The target is the YTH domain of YTH domain-containing protein 1 from Drosophila melanogaster. The site is a largely polar surface of loops, with some helix and strand and a small hydrophobic patch. The binder is an antibody Fv.

Target sequence: TRFFLIKSNNSDNVQLSKNKSVWATLPQNDANLNQAFKEARNVLLIFSVNESGKFAGFARMAAPSRRDIPQVAWVLPPSISPKALGGVIELDWICRKELSFNATLHLHNTWNEGKPVKIGRDGQEIEPKIGGELCRLF

Starting Fv: VH: QVQLVQSGAEVKKPGASVKVSCKASGYTFTDDLINWMRQAPGQGLEWMGWINAGDLDIKYADKFQGRVTFTLDTSISTAYMELSRLRSDDTAVYYCAREDNQYDVLLYWGQGTLVTVSS VL: DVVMTQSPLSLPVTLGQPASISCRSSQSVVDSNGQIVFHWYLQKPGQSPQLLIYKNFLLASGVPDRFSGSGSGTDFTLKISRVEAEDVGVYYCMQDLNDRQTFGQGTKLEIK

Backbone model:
């Protein structure tokens, strides 16, 4: 199982994801997730909304991204065009519960310079032992 | 919507310090990087460093190590940059910018603060 | 530190003509996840810098498709297929490898 941190600028997009069981990210992250899906039995995406101080849940990547189904009307920053997004990533949401960053301060991601697991750019892979421990805290 | 509003222009003498503020509206800092840049008159952009609101980690550009201090007051959503032992070549417009963790780019820039250092 | 070297530093262009700005990094600007951490910013006269192209290939919202980014590894190019008056300003390349940013010197684009 492989684990990836997913950052979202707003809670609306995460709620849309929970409701519609899809996600979208930039093409380079999209390609990286598709490669991970080929190489691992499970790819788990662990969501955090910027400025929330919390993780927003986690989902399993259900299939490689695809471009033959409609994108959701994501809420995007003014400078970010919908045309910049990669394919639609279908998800199986496993846990919809939030988890405070304060409960995770003992977890450090060795694949991100040993920083606390709450810290990372969108698409940061989490070392599998740490990723598994994080998911069990929910 | 995110806006970054910086403190007003300052005139300083060599040897003094300056503290520039950068206030975010409409949110609380929790896990983004607040970057500081400067731009001397007629010159290019120069990165000074960042502070991470999520873990209070800080990186300073080597040129400014030992003279610059970044702080953050999350209760009022305000970041600060203090530059000490000012020299005339520190005259510049100083910018704050929020680095977005989803897209990894500086999406929001402050309006800039002119700091003039003259004897 | 990664050094970003732009050329030219001054770029006078006739309206309607193409323009090209080169940026070279002292080392690869691909992070441990395989992501390109290379971007272009535009500072129009009297304004703060604004995002133009990110991840080398993605246009910021509102940027017309006459702008493009190309290159890989250490050698990157910004192209404008037909320069318009609104394109005047200073173009900066920037890299963000290991969360340590560096900017190129800037290229001032002016209309002849």

All structures here are models, and the binding effects estimated from them have not been tested at the bench. Numbering runs sequentially along each chain, with no antibody numbering scheme. Binder residues carry a VH or VL prefix, and unprefixed residues belong to the target.

At the start, CDR-H3 sits in the middle of the site, with VH D100 and VH Q102 hydrogen bonding to N9 and VH Y103 resting on the hydrophobic L26, P77 and I80. CDR-H1 faces E51, CDR-L1 faces Q28 and N29, and acidic residues from both chains surround R121. Each trial is built on and compared with the best design so far, called the template.

Trial 1, VL N33R, is predicted to stabilize the complex slightly. The asparagine in CDR-L1 only grazes N32 and Q124. The arginine lies along R121, G123 and Q124 and hydrogen bonds to the backbone of D122, while its own backbone bonds to N32. That extra reach probably outweighs the cost of a positive charge beside R121. This variant becomes the template.

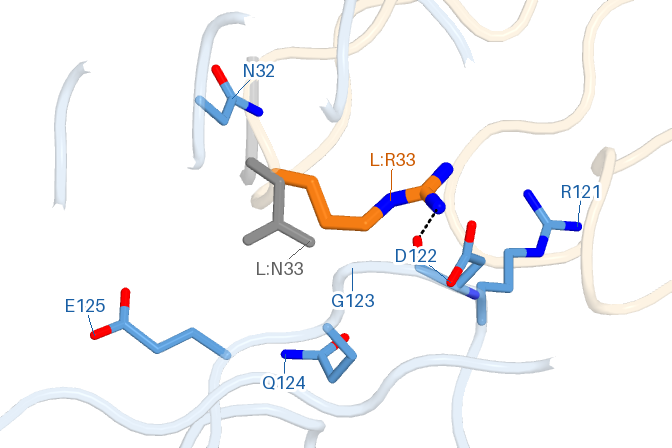
VL N33R, with the old side chain in gray, the new one in orange, and target residues including N32, R121, D122 and Q124 in blue. Dashes in these pictures mark polar contacts in a single prediction; the description keeps to bonds found in a majority of the models.

Trial 2 combines VH L33R/D104N with VL Q35I, for a slight predicted stabilization. VH L33 in CDR-H1 has no lasting target contact, and its replacement adds more positive charge near R121. VH N104 in CDR-H3 stays against R121 but gives up the aspartate's salt bridge, while VL I35 covers Q28 and N29 much as the glutamine does. Nearby, VH N101 trades K7 and D122 for N50. These contacts do not readily explain the gain, and no single substitution can be credited. All three go into the template.

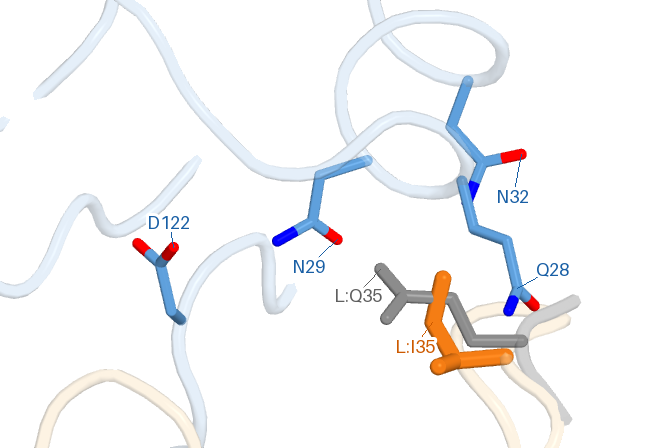
VL Q35I beside target Q28, N29, N32 and D122.

In trial 3, VH D100S is predicted to destabilize the complex. Serine still hydrogen bonds to N9, but its CDR-H3 neighbors suffer: VH N101 lets go of N50, and VH Q102 loses its bond to the K7 backbone. The aspartate may help hold the loop in position, or its charge may suit a site lined with basic residues. The template keeps VH D100.

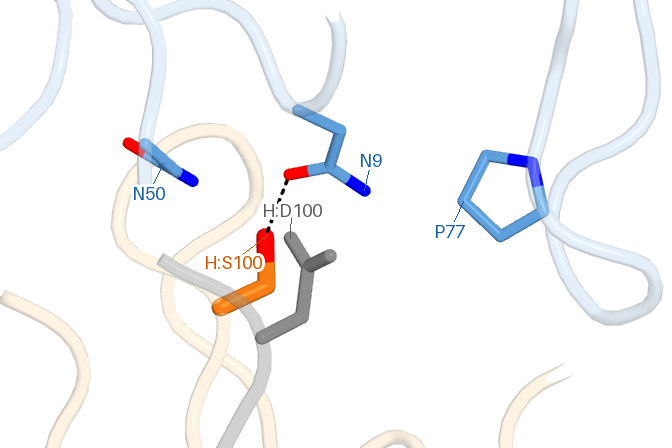
VH D100S with target N9, N50 and P77.

Trial 4, VL Q101G, leaves predicted stability about where it is. Neither residue at this CDR-L3 position touches the target consistently. Elsewhere, VL F57 gains contact with Q28 and VH E99 loses its salt bridge to R121, with no clear net effect. The substitution is not kept.

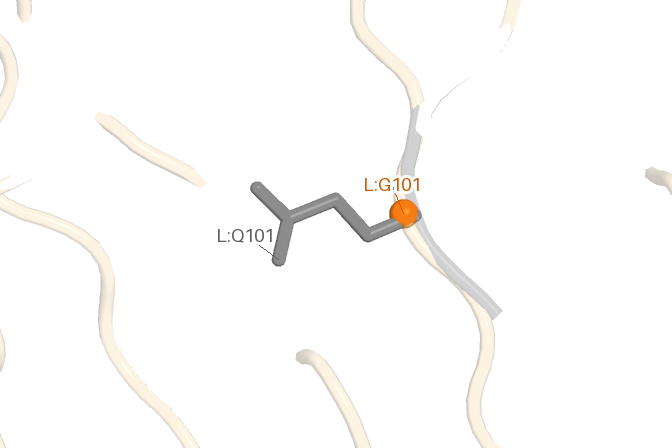
VL Q101G, with no target residue near enough to draw.

Trial 5 is the reversion VL I35Q, and it is predicted to be about neutral. Isoleucine leans on Q28 and N29, whereas glutamine leans on Q28 and hydrogen bonds to N29. This helical edge seems to accept either nonpolar contact or a polar partner, which suggests that VL Q35I was not the main source of the gain in trial 2. VL I35 stays.

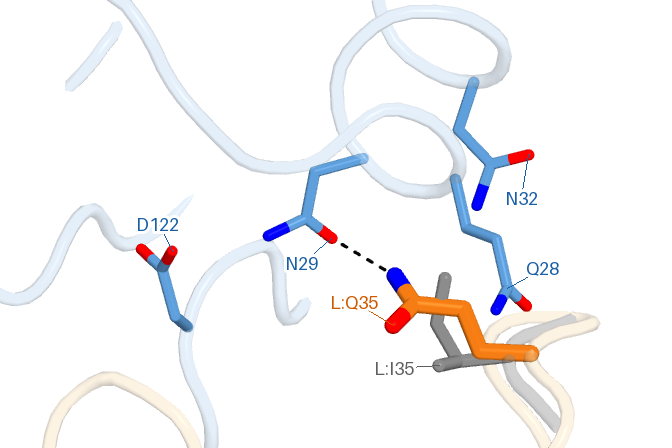
VL I35Q next to target Q28, N29, N32 and D122.

For trial 6, VH N104G, the prediction is a less stable complex. Asparagine lies against R121, which glycine hardly reaches, and the bonds from VH N101 to N50 and from VH Q102 to the K7 backbone disappear. Removing the side chain plausibly costs both direct contact and loop order, since glycine allows many more backbone conformations. The template is unchanged.

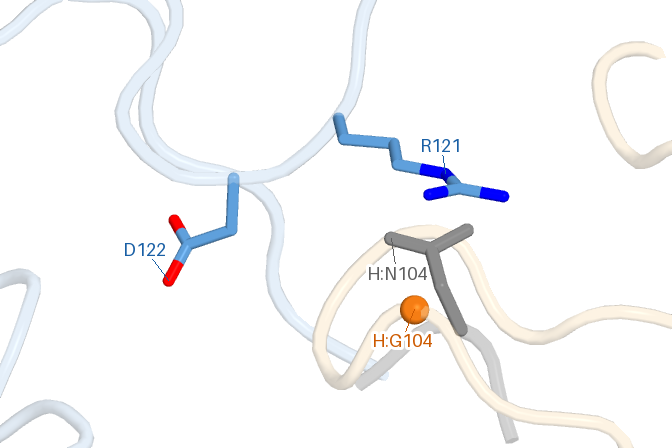
VH N104G with target R121 and D122.

Trial 7, VH D32N, makes no appreciable difference to predicted stability. The CDR-H1 aspartate hydrogen bonds to N50, while the asparagine merely brushes E51. However, VH T28 and VH T30 pick up hydrogen bonds to E51, so the loop may be exchanging one polar arrangement for a comparable one. VH D32 is retained.

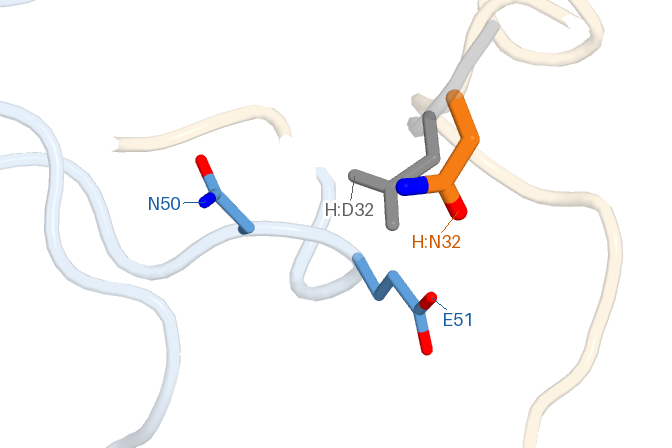
VH D32N near target N50 and E51.

In trial 8, VL K55S is predicted neither to stabilize nor to destabilize the complex. The CDR-L2 lysine rests on L26, and the shorter serine makes only a glancing contact with Q28. The loss may be cheap because other side chains also cover L26, or it may be offset by a salt bridge gained between VH D57 and K115. The lysine remains in the template.

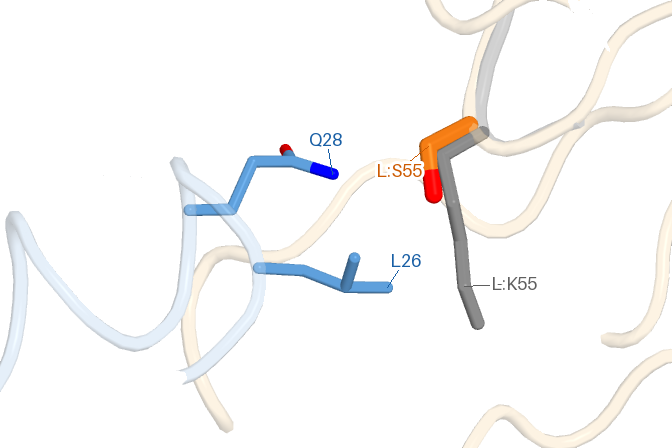
VL K55S with target L26 and Q28.

Trial 9, VH R98L/Q102L/Y103W, is predicted to destabilize the complex severely. VH R98 has only a marginal contact with E51 to lose. VH Q102, however, hydrogen bonds to the backbone of K7 and N9. Leucine sits against K7, S8 and D122, but its side chain cannot make such bonds. VH W103 keeps the tyrosine's contacts with L26 and I80, swaps P77 for L76 and bonds to N9. Covering polar backbone groups without satisfying them is a likely penalty, and the larger ring may fit less well, but the three effects cannot be separated. None of the substitutions is kept.

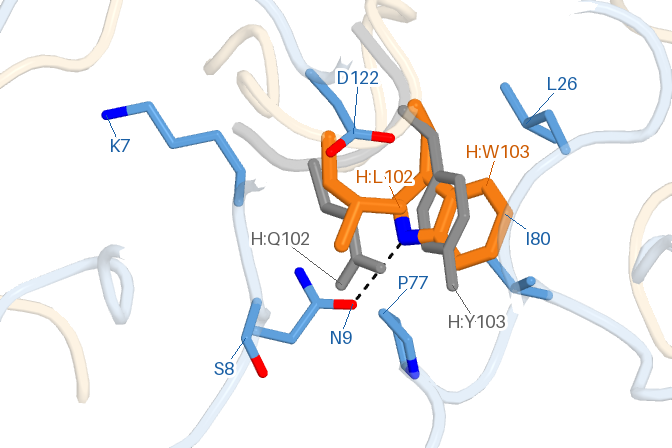
VH Q102L/Y103W among target K7, S8, N9, L26, P77, I80 and D122.

Trial 10 introduces VH L106M, with essentially no predicted effect on stability. Although the position is in CDR-H3, neither hydrophobic side chain engages the target steadily. The salt bridge from VL D99 to R121 drops out at no evident cost. The template keeps its leucine.

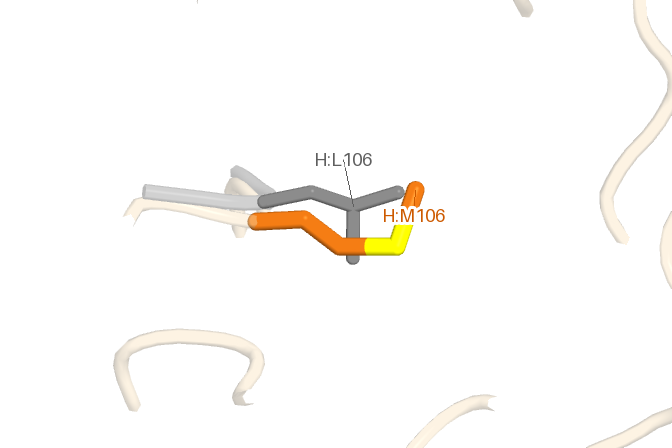
VH L106M, with no target residue within drawing range.

With VH D31V in trial 11, the complex is predicted to be about as stable as before. Aspartate touches N50 and bonds to the E51 backbone, whereas valine only skims E51. Contacts appear elsewhere, including VH Y108 against P78 and a bond from the VH G54 backbone to E51, and these may compensate. The valine is not adopted.

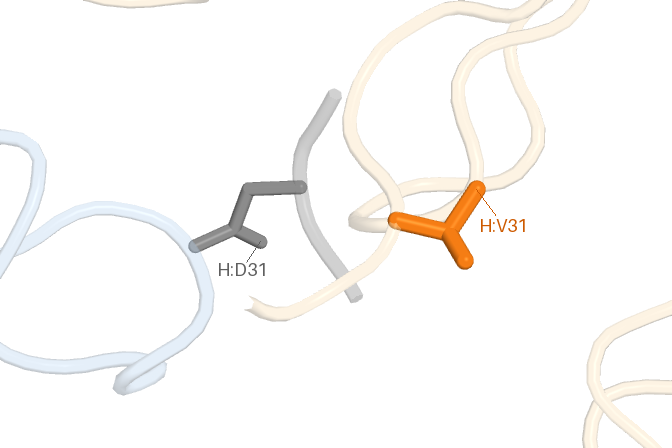
VH D31V, with the old binder overlaid on the new pose and no target residue close enough to show.

Trial 12, VL G34T, is predicted to leave stability much the same. The CDR-L1 glycine scarcely meets Q28, and threonine adds a hydroxyl that bonds to N32. An added hydrogen bond need not pay, since both partners must give up water to form it. VL G34 stays.

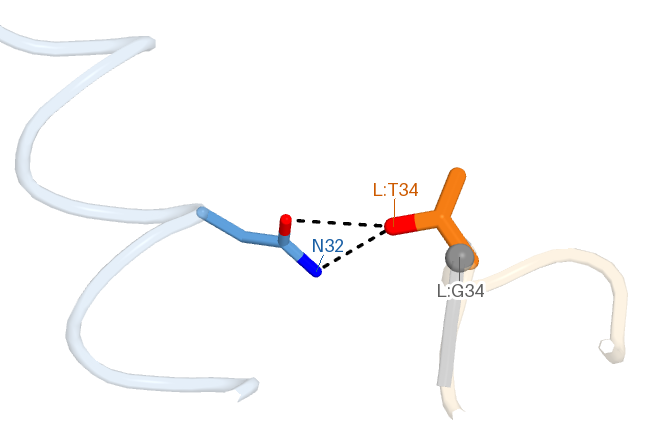
VL G34T beside target N32.

In trial 13, VH A53P is predicted to stabilize the complex. Neither alanine nor proline at this CDR-H2 position has a persistent target contact, so direct interactions do not explain the result. In neighboring CDR-H1, VH T28 gains a hydrogen bond to E51 and the VH D31 backbone gains one to N50, while in CDR-H3 VH N101 loses its bond to N50. Proline restricts the backbone and may favor a loop arrangement that suits binding. This variant becomes the template.

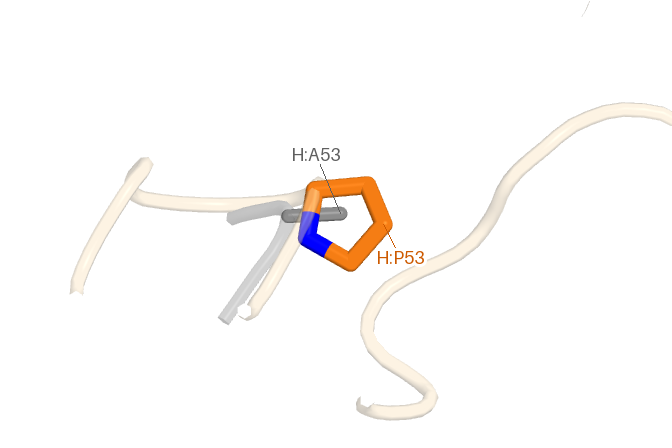
VH A53P, with no target residue close enough to appear.

Trial 14 pairs VH T30S with VL I35Q/N98K, and predicted stability holds roughly level. VH S30 contacts E51 as the threonine does, VL Q35 again replaces nonpolar contact with a hydrogen bond at N29, and VL K98 is as peripheral to E113 as the asparagine. Each position keeps a similar role, which fits the outcome, though small effects could cancel. The set is not carried forward.

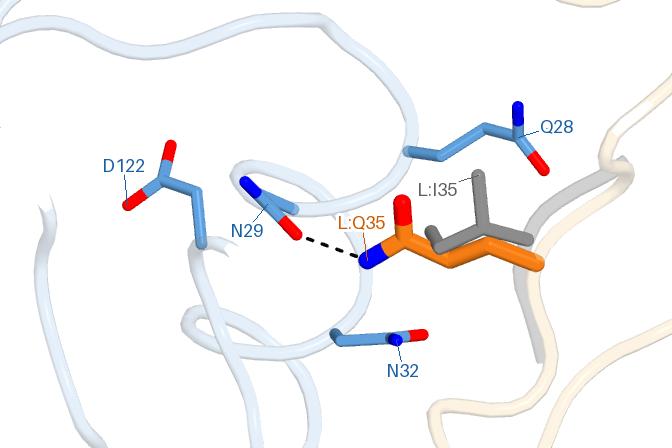
VL I35Q facing target Q28, N29, N32 and D122.

Trial 15, VL D96Y, is predicted to destabilize the complex slightly. The CDR-L3 aspartate forms a salt bridge with R121. Tyrosine lies against that arginine and hydrogen bonds to it, which probably recovers only part of what the charge pair provides. CDR-H1 contacts around N50 and E51 also rearrange, so the cost may not be wholly local. VL D96 is retained.

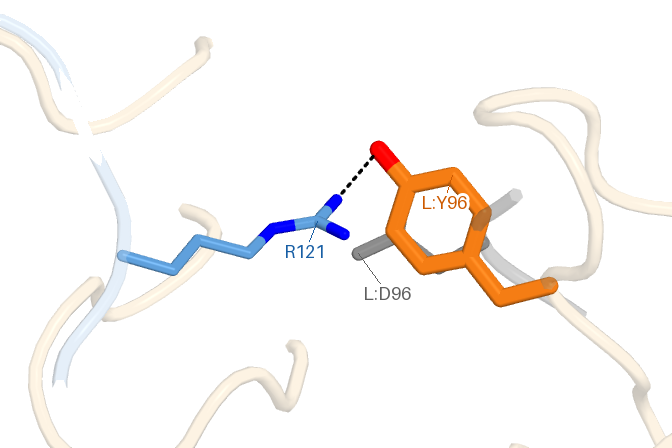
VL D96Y with target R121.

Trial 16 combines VH N101Q/N104E with VL S32N and yields no clear change in predicted stability. VH E104 adds a salt bridge to the existing R121 contact and bonds to the D122 backbone. VL N32 bonds to N112, Q124 and the W111 backbone, where the serine hardly reaches Q124. On the other side of the ledger, VH Q101 loses the asparagine's close contact with N50, and bonds from VH D31 and VH D32 to N50 vanish. Gains and losses may balance, and the template stands.

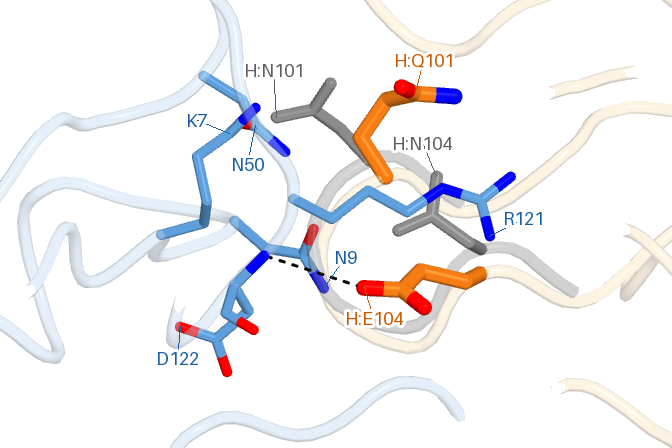
VH N101Q/N104E with target K7, N9, N50, R121 and D122.

The best design overall is the one from trial 13, carrying VH L33R/A53P/D104N and VL N33R/Q35I. It is predicted to form a far more stable complex than the starting Fv, and its interface is modeled with confidence.

Final Fv: VH: QVQLVQSGAEVKKPGASVKVSCKASGYTFTDDRINWMRQAPGQGLEWMGWINPGDLDIKYADKFQGRVTFTLDTSISTAYMELSRLRSDDTAVYYCAREDNQYNVLLYWGQGTLVTVSS VL: DVVMTQSPLSLPVTLGQPASISCRSSQSVVDSRGIIVFHWYLQKPGQSPQLLIYKNFLLASGVPDRFSGSGSGTDFTLKISRVEAEDVGVYYCMQDLNDRQTFGQGTKLEIK

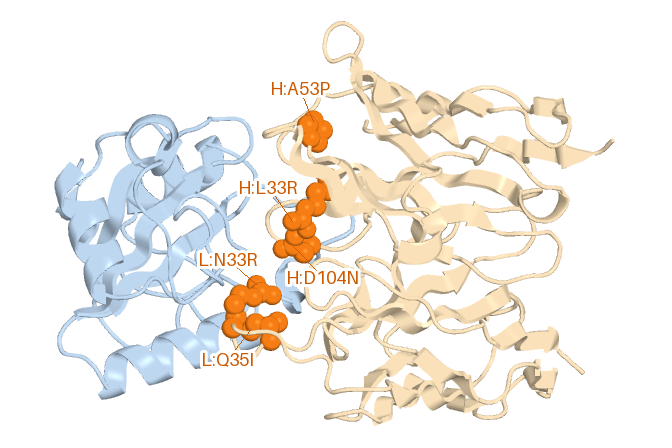
The whole final complex, with the target in pale blue, the binder in pale orange and the side chains that differ from the start as orange spheres.

The predictions favor a CDR-H3 that offers polar groups to K7 and N9, through VH D100 and VH Q102, and nonpolar surface to the patch around L26, P77 and I80, through VH Y103 and VH L107. VL Y54 and VL L58 extend that cover, and VL S61 bonds to the backbone of P78 and S79, though these three were never varied. Around R121, the models favor an acid at VL 96, a side chain that reaches the arginine at VH 104, and a long arginine at VL 33 running toward D122 and Q124. Away from direct contact, they prefer proline to alanine at VH 53.

There is predicted latitude at VH 31, 32 and 106 and at VL 34, 35, 55 and 101, at least for the residues tried. The changes to avoid on this evidence are serine at VH 100, glycine at VH 104, more mildly tyrosine at VL 96, and above all the more hydrophobic CDR-H3 combination VH R98L/Q102L/Y103W.